# Design review: a helical minibinder for a Bacteroidota HMA domain protein

The target is an HMA (heavy-metal-associated) domain-containing protein from Bacteroidota, and the sequence used may be one domain of it. The site combines a leucine-rich N-terminal helix with a surface of helices and loops rich in charged side chains.

Target sequence: MKKLILAALLALPFATLAGPKQTVKIKTSAICEMCKERIEKNLALSKGISKSDLDLKDKTISVEYNPKKTDVAAIKRAIAEVGYDADEVVADSKSYEKLPSCCKKGAAATAHN

Starting binder, 93 residues: SLWDLSDEELRRLAERGLRMPIRAMLEEELREDEEDMRRMRRYRREIEREQRENPHGGEPFREEMERRMRMLRRRIRDIEREYREARRMLRAL

Co-folded model of the target and the binder:
């Protein structure tokens, strides 16, 4: 038992000299540049996030993170807390209601607001 | 995890030949914390600039800037705590 734990500790830092960062892609309900900025800035303040980039074409955000400091569930919660769906995690209703009308679900792409 | 170990437990692992791997992990943590702190300081300056450039911003703007500043201050305290702990552990090796 202790030998296996010690081996796991050694393997992680030695095998990943560039660090243990991972990337996840999450589908969001973002529809505009304001949505992108709001999500990306909130993630920038979250523990363990080094980069994020939301692609508005498919509404998918790529998030680079340190799994020793955060996890995918926490990342999804951070997106939801500023008013956007994150895969199966539904947006926080209070935060969603505070979004500008042009950022709410059902806004037409041609509305541009 | 490594962060839960007492100084005595760390010394025992170091004596079992794990000193150098543990040192490498702690030094990486210090580098990550320094990079995180640089990002937080940059973001702090950005928030302060937006507040200066929008002195008549409405309540939603003011509430959002205050929320970001609160998150930022919490992150800075957490980073400083992590940094101090990693340095303490390096000294105990």
């Amino acid at each position: 038992m202790k030998k296996l734990i010690l081996a796991a500790l050694l393997a992680l830092p030695f095998a990943t000299l560039a660090g243990p960062k991972q990337t996840v892609k999450i589908k969001t309900s973002a529809i505009c540049e304001m949505c992108k900025e709001r999500i990306e800035k909130n993630l920038a303040l979250s523990k363990g996030i080094s980069k994020s980039d939301l692609d508005l074409k498919d509404k998918t955000i790529s998030v680079e993170y340190n799994p020793k400091k955060t996890d995918v569930a926490a990342i999804k919660r951070a997106i939801a807390e500023v008013g956007y769906d994150a895969d199966e995690v539904v947006a926080d209703s209070k935060s969603y209601e505070k979004l500008p009308s042009c950022c709410k679900k059902g806004a037409a792409a041609t509305a541009h607001n | 995890s490594l962060w839960d170990l007492s100084d005595e437990e760390l010394r025992r692992l170091a004596e079992r030949g794990l000193r150098m791997p543990i040192r490498a992990m702690l030094e990486e943590e210090l580098r990550e914390d320094e990079e995180d702190m640089r990002r937080m300081r940059r973001y702090r300056r950005e928030i302060e600039r937006e507040q200066r450039e929008n002195p008549h911003g409405g309540e939603p703007f003011r509430e959002e800037m205050e929320r970001r500043m609160r998150m930022l201050r919490r992150r800075i305290r957490d980073i400083e705590r992590e940094y101090r702990e990693a340095r303490r552990m390096l000294r105990a090796l």

The starting binder meets the target with its second and third helices. Its Y43, M71 and L72 lie against the target's L45, while its acidic side chains pair with the target's R38, K41, K47 and K69. Structures and outcomes alike come from computer prediction, and none is measured in an assay. Changes always name binder residues, and each design is compared with the template, the best sequence up to that point.

1. Y43->D + R67->S is strongly disfavored by the calculation. In the template, Y43 on the second helix rests against the target's K41 and L45, and R67 on the third hydrogen-bonds to the target's N42. The new sequence yields no reliable binding pose. Two short polar side chains plausibly cannot supply the same packing and reach, but their separate effects are unknown. The template is unchanged.

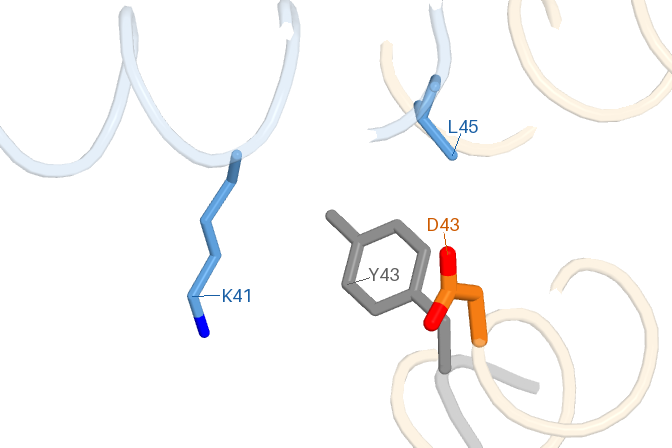
Y43->D beside target K41 and L45, with the old side chain in gray, the new one in orange and target residues in blue. Here and below, any dashes link polar atoms that lie close in one sampled model; the text goes by what most predictions agree on, which may be fewer bonds.

2. E28->Q + R39->H is expected to reduce affinity. Both positions, on the second helix, are peripheral: E28 grazes the target's A18, and R39 its I49 and S50. Neither replacement keeps a consistent contact. The binder also shifts, so that its E32 loses a hydrogen bond to target N66 and its D33 a salt bridge to target K69. These indirect losses may explain the result, and the pair is dropped.

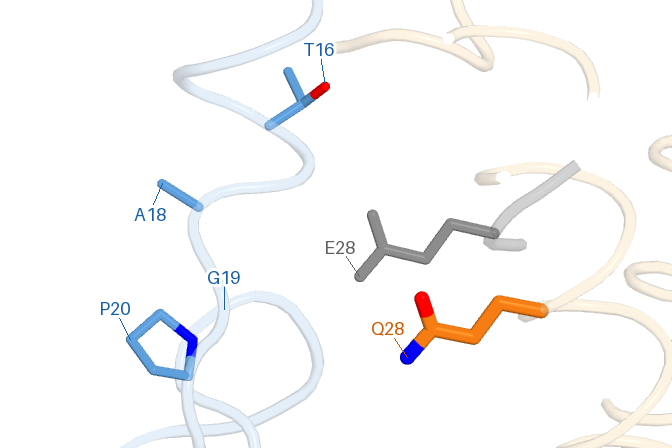
E28->Q with target T16, A18, G19 and P20.

3. L13->G + R39->W scores far below the template. L13, on the first helix, has no lasting target contact here, and R39 only brushes target I49 and S50, yet the new design cannot be docked with confidence. Glycine may destabilize the helix, or tryptophan may crowd the edge of the site. The contacts settle neither possibility, and neither change is kept.

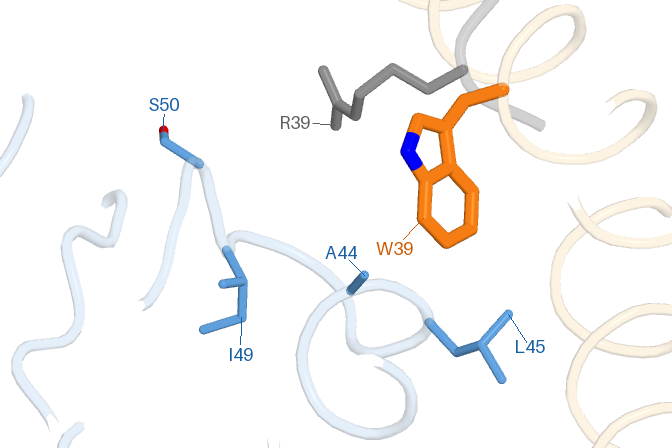
R39->W with target A44, L45, I49 and S50.

4. With E64->F, predicted affinity increases greatly. E64, on the third helix, forms a salt bridge with the target's R38, whereas phenylalanine packs against that same residue. Arginine offers a flat guanidinium group and a hydrocarbon stem, both suitable partners for an aromatic ring. The pose shifts too, bringing binder M40 onto target L45 and binder P60 onto target P100, while binder E32 loses its hydrogen bond to target N66. The added packing seems to outweigh the lost polar contacts. This design becomes the template.

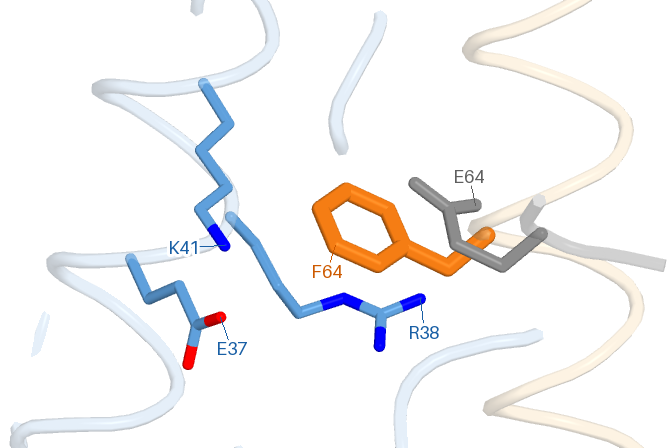
E64->F with target E37, R38 and K41.

5. R16->E leaves predicted affinity about the same. This first-helix position makes no persistent contact with the target as either arginine or glutamate, which probably explains why reversing its charge matters so little. The template retains R16.

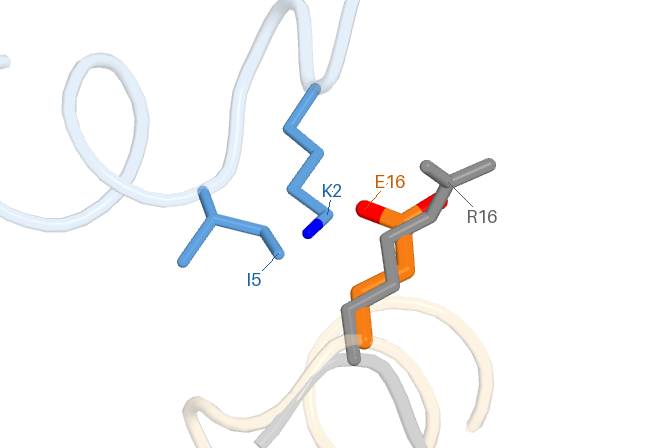
R16->E with target K2 and I5.

6. L13->W + R67->E is expected to reduce affinity sharply. L13 only skims target L9, and the larger tryptophan packs on both L6 and L9. However, R67 lies against target E81 and hydrogen-bonds to its backbone, and glutamate at 67 holds no contact at all. Binder P60 also leaves target P100. An acid is a poor match for the acidic E81, making position 67 the likelier cause, though the pairing prevents a firm assignment. Both changes are discarded.

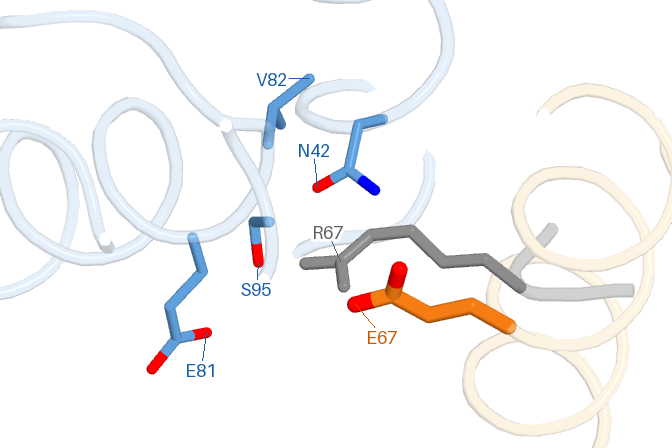
R67->E with target N42, E81, V82 and S95.

7. The calculation disfavors R75->L. R75, on the third helix, packs against the target's K47, and leucine touches both K47 and L45. That local gain comes with a shift in pose that takes binder M40 off target L45. The long arginine may seat the binder better than a shorter, branched side chain does, and it stays in the template.

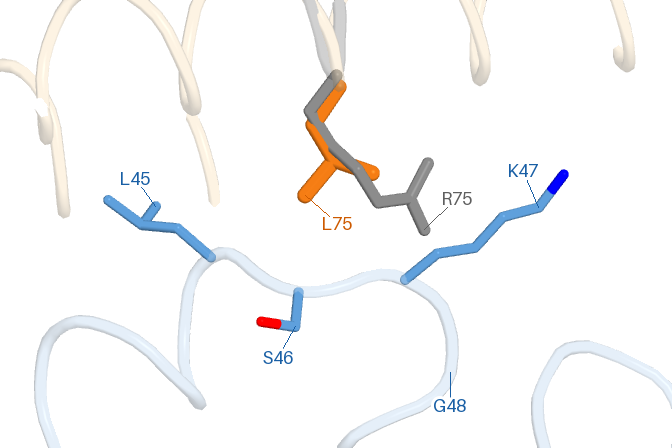
R75->L with target L45, S46, K47 and G48.

8. W3->L + L72->A scores above the template. Position 3, in the N-terminal loop, has no stable target contact before or after. On the third helix, L72 packs on target L45, which alanine only just reaches. The contacts therefore do not explain the gain. A smaller side chain might let its neighbors settle around L45, but neither change is isolated. Both join F64 in the new template.

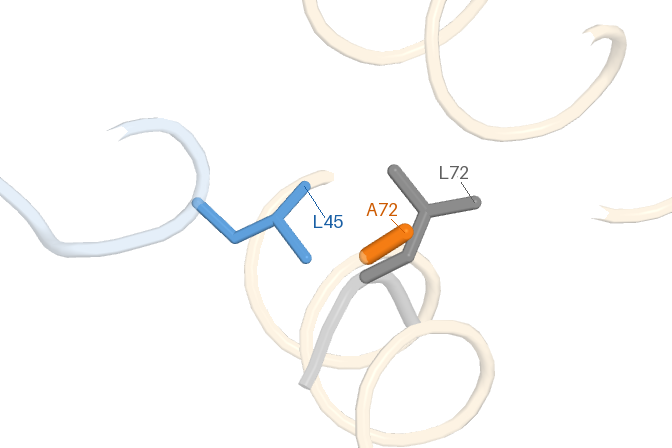
L72->A with target L45.

9. P21->V makes no clear difference to predicted affinity. Proline at this second-helix position has no regular partner, while valine packs on target L12. The binder's N-terminal region also gains contacts: its L2 meets target L6, and its L5 and L10 meet target K2, the former through a backbone hydrogen bond. Extra contact along the target's N-terminal helix appears to add little, and P21 is retained.

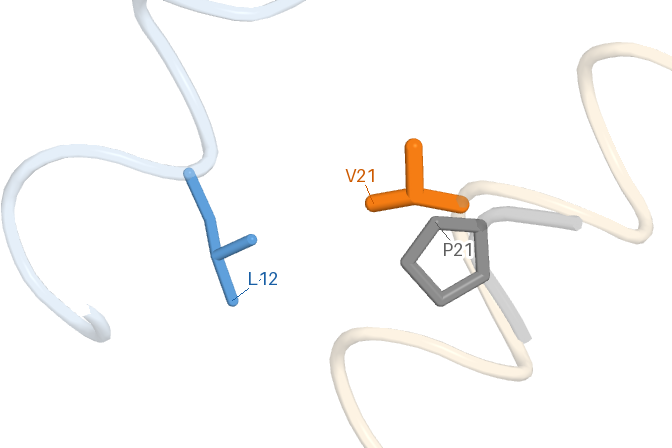
P21->V with target L12.

10. R75->L, now made on the template carrying L3 and A72, is expected to reduce affinity. Here R75 packs on target L45 and K47 and hydrogen-bonds to the L45 backbone. Leucine, whose side chain cannot donate a hydrogen bond, keeps only the K47 contact. Meanwhile the salt bridge to target K69 passes from binder E32 to binder E82. The losses on two templates suggest that arginine's reach and polar tip suit this spot, so R75 remains.

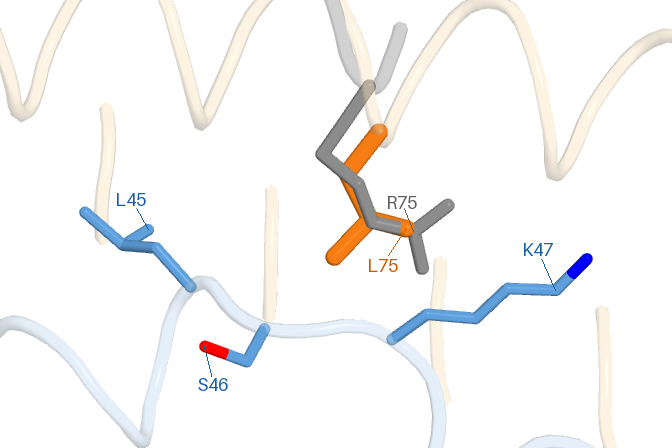
R75->L with target L45, S46 and K47.

11. M25->E + E80->R scores about level with the template. On the second helix, M25 packs on target L9, and glutamate exchanges this for a salt bridge with target K68. Position 80 stays clear of the target with either charge. One contact seems to substitute for another, and the pair is not adopted.

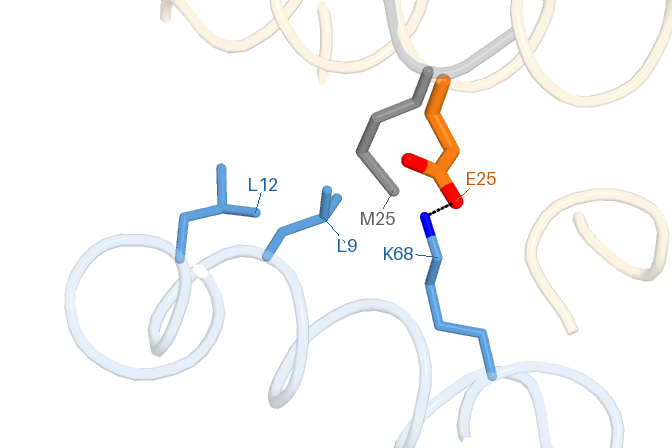
M25->E with target L9, L12 and K68.

12. M25->E alone has little effect on predicted affinity. Packing on target L9 again gives way to a salt bridge with target K68. This suggests that position 25 can use either a hydrophobic or a charged partner, and that E80->R was not masking an effect in the previous design. The template keeps M25.

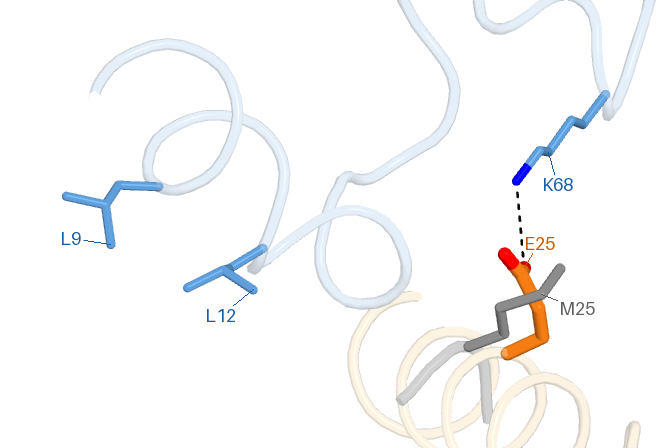
M25->E with target L9, L12 and K68.

13. R16->E + Y43->H is neither favored nor disfavored by the calculation. Position 16 remains out of contact. Y43 packs on target A44 and L45, and the smaller histidine retains only L45. A ring that still covers this leucine appears sufficient, although it offers no reason to change the template.

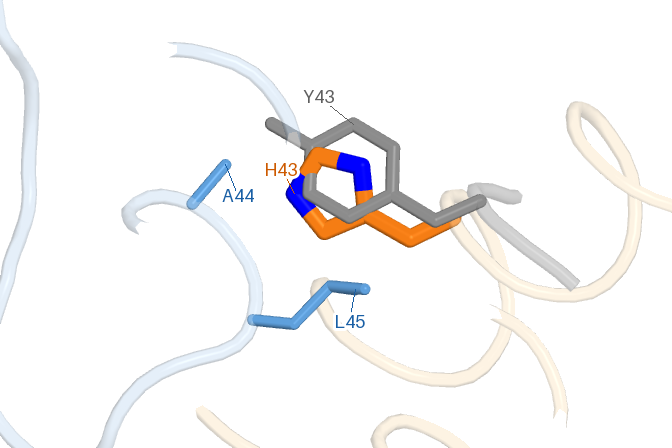
Y43->H with target A44 and L45.

14. For R16->E alone on the current template, predicted affinity is essentially unchanged. As in design 5, neither side chain engages the target. This supports reading design 13 as real tolerance of histidine at 43, rather than two effects cancelling. The change is not carried forward.

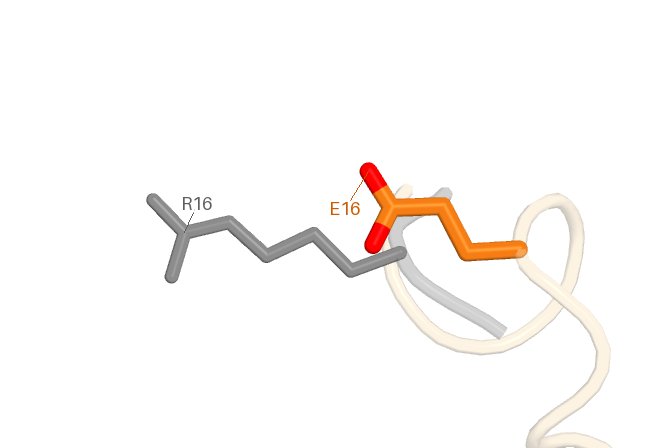
R16->E, with no target residue close enough to be drawn.

15. Predicted affinity decreases with P60->Q + R67->Y. Glutamine preserves the packing of P60 on target P100. Tyrosine keeps the hydrogen bond from position 67 to target N42 and packs on N42 and V82, but gives up arginine's packing and salt bridge with target E81. Elsewhere on the third helix, E63 loses target K98, M71 loses target N42, and R75 loses its hydrogen bond to the target L45 backbone. Keeping the N42 hydrogen bond is apparently not enough, although P60->Q may share the blame. The template stands.

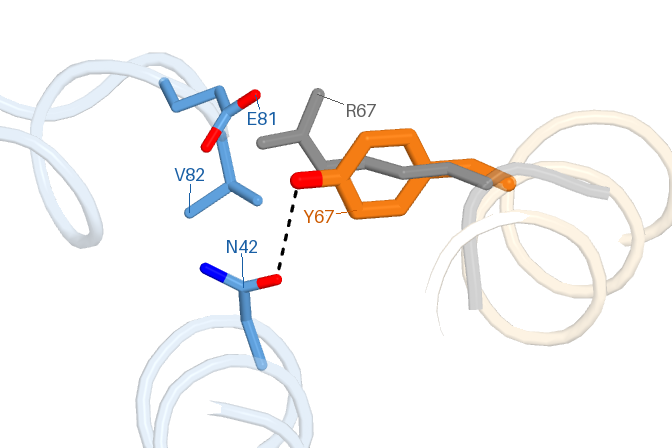
R67->Y with target N42, E81 and V82.

16. Y43->M + E63->Q scores much like the template. Methionine packs on target A44 and L45 just as tyrosine does, while glutamine at 63 makes only glancing contact with target K98, against which glutamate packs. Position 43 thus seems to need packing surface more than an aromatic ring or a hydroxyl. Neither change is taken up.

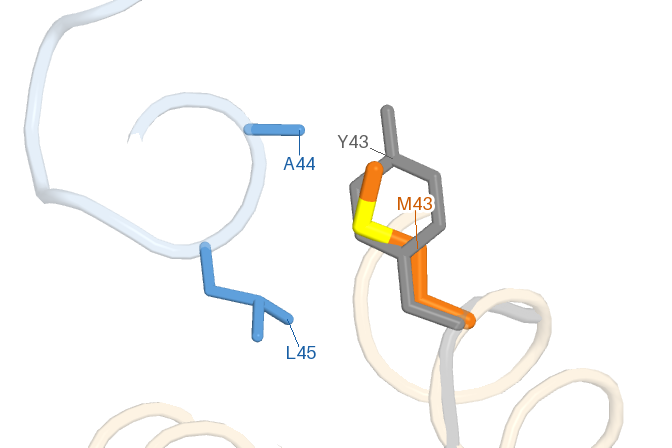
Y43->M with target A44 and L45.

17. L18->F is expected to leave affinity roughly where it is. Binder L18, on the second helix, packs on target L10, and phenylalanine extends the contact to target L9. As with P21->V, covering more of the target's N-terminal helix brings no clear benefit. L18 stays.

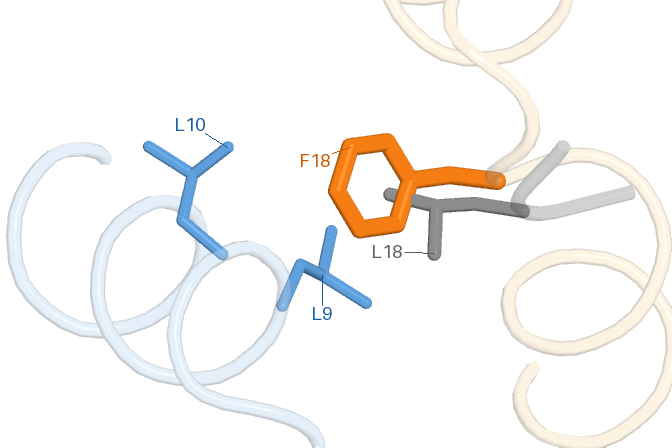
L18->F with target L9 and L10.

18. G57->P produces no appreciable change in predicted affinity. This loop position, ahead of the third helix, sits away from the target with either residue. Binder F64 gains packing on target K41, while binder R67 loses its packing and salt bridge with target E81. These may offset each other, and the template keeps glycine.

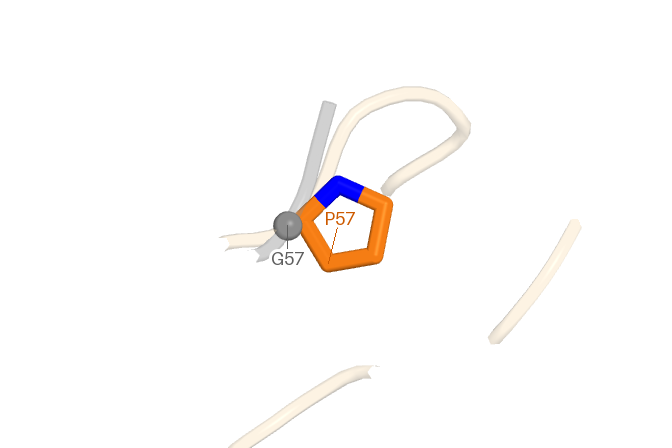
G57->P, with no target residue close enough to be drawn.

The best sequence overall is design 8, carrying W3->L + E64->F + L72->A. It scores far above the starting binder, and its interface is predicted with confidence.

Final binder: SLLDLSDEELRRLAERGLRMPIRAMLEEELREDEEDMRRMRRYRREIEREQRENPHGGEPFREFMERRMRMARRRIRDIEREYREARRMLRAL

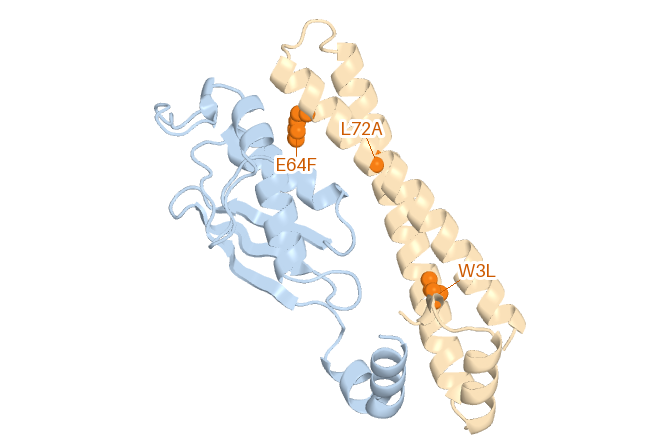
The final complex, with the target in pale blue, the binder in pale orange and the side chains that differ from the start as orange spheres.

The predictions favor a binder that packs around the target's L45 and sets an aromatic ring against its R38. Phenylalanine at binder position 64 gives the only gain traceable to a single change, even though it replaces a salt bridge. Binder M40, Y43, R68, M71 and R75 surround target L45. Position 43 accepts tyrosine, methionine or histidine, and position 72 can be as small as alanine, at least alongside L3.

The calculations also favor arginine at binder positions 75 and 67. R75 reaches target L45 and K47, and leucine there scores lower on both templates tested. R67 meets target N42 and E81, and every design replacing it scores lower, though each includes a second change. In the final model, binder E29 and E32 pair with target K69, binder E50 with target K41, and binder E82 with target K47; these salt bridges are not tested individually.

On this evidence, avoid replacing either arginine, and be wary of aspartate at 43, glycine at 13 and substitutions at 39, all seen only in disfavored pairs. Binder positions 16 and 25 tolerate glutamate, and extra hydrophobic contact with the target's N-terminal helix brings no clear predicted gain.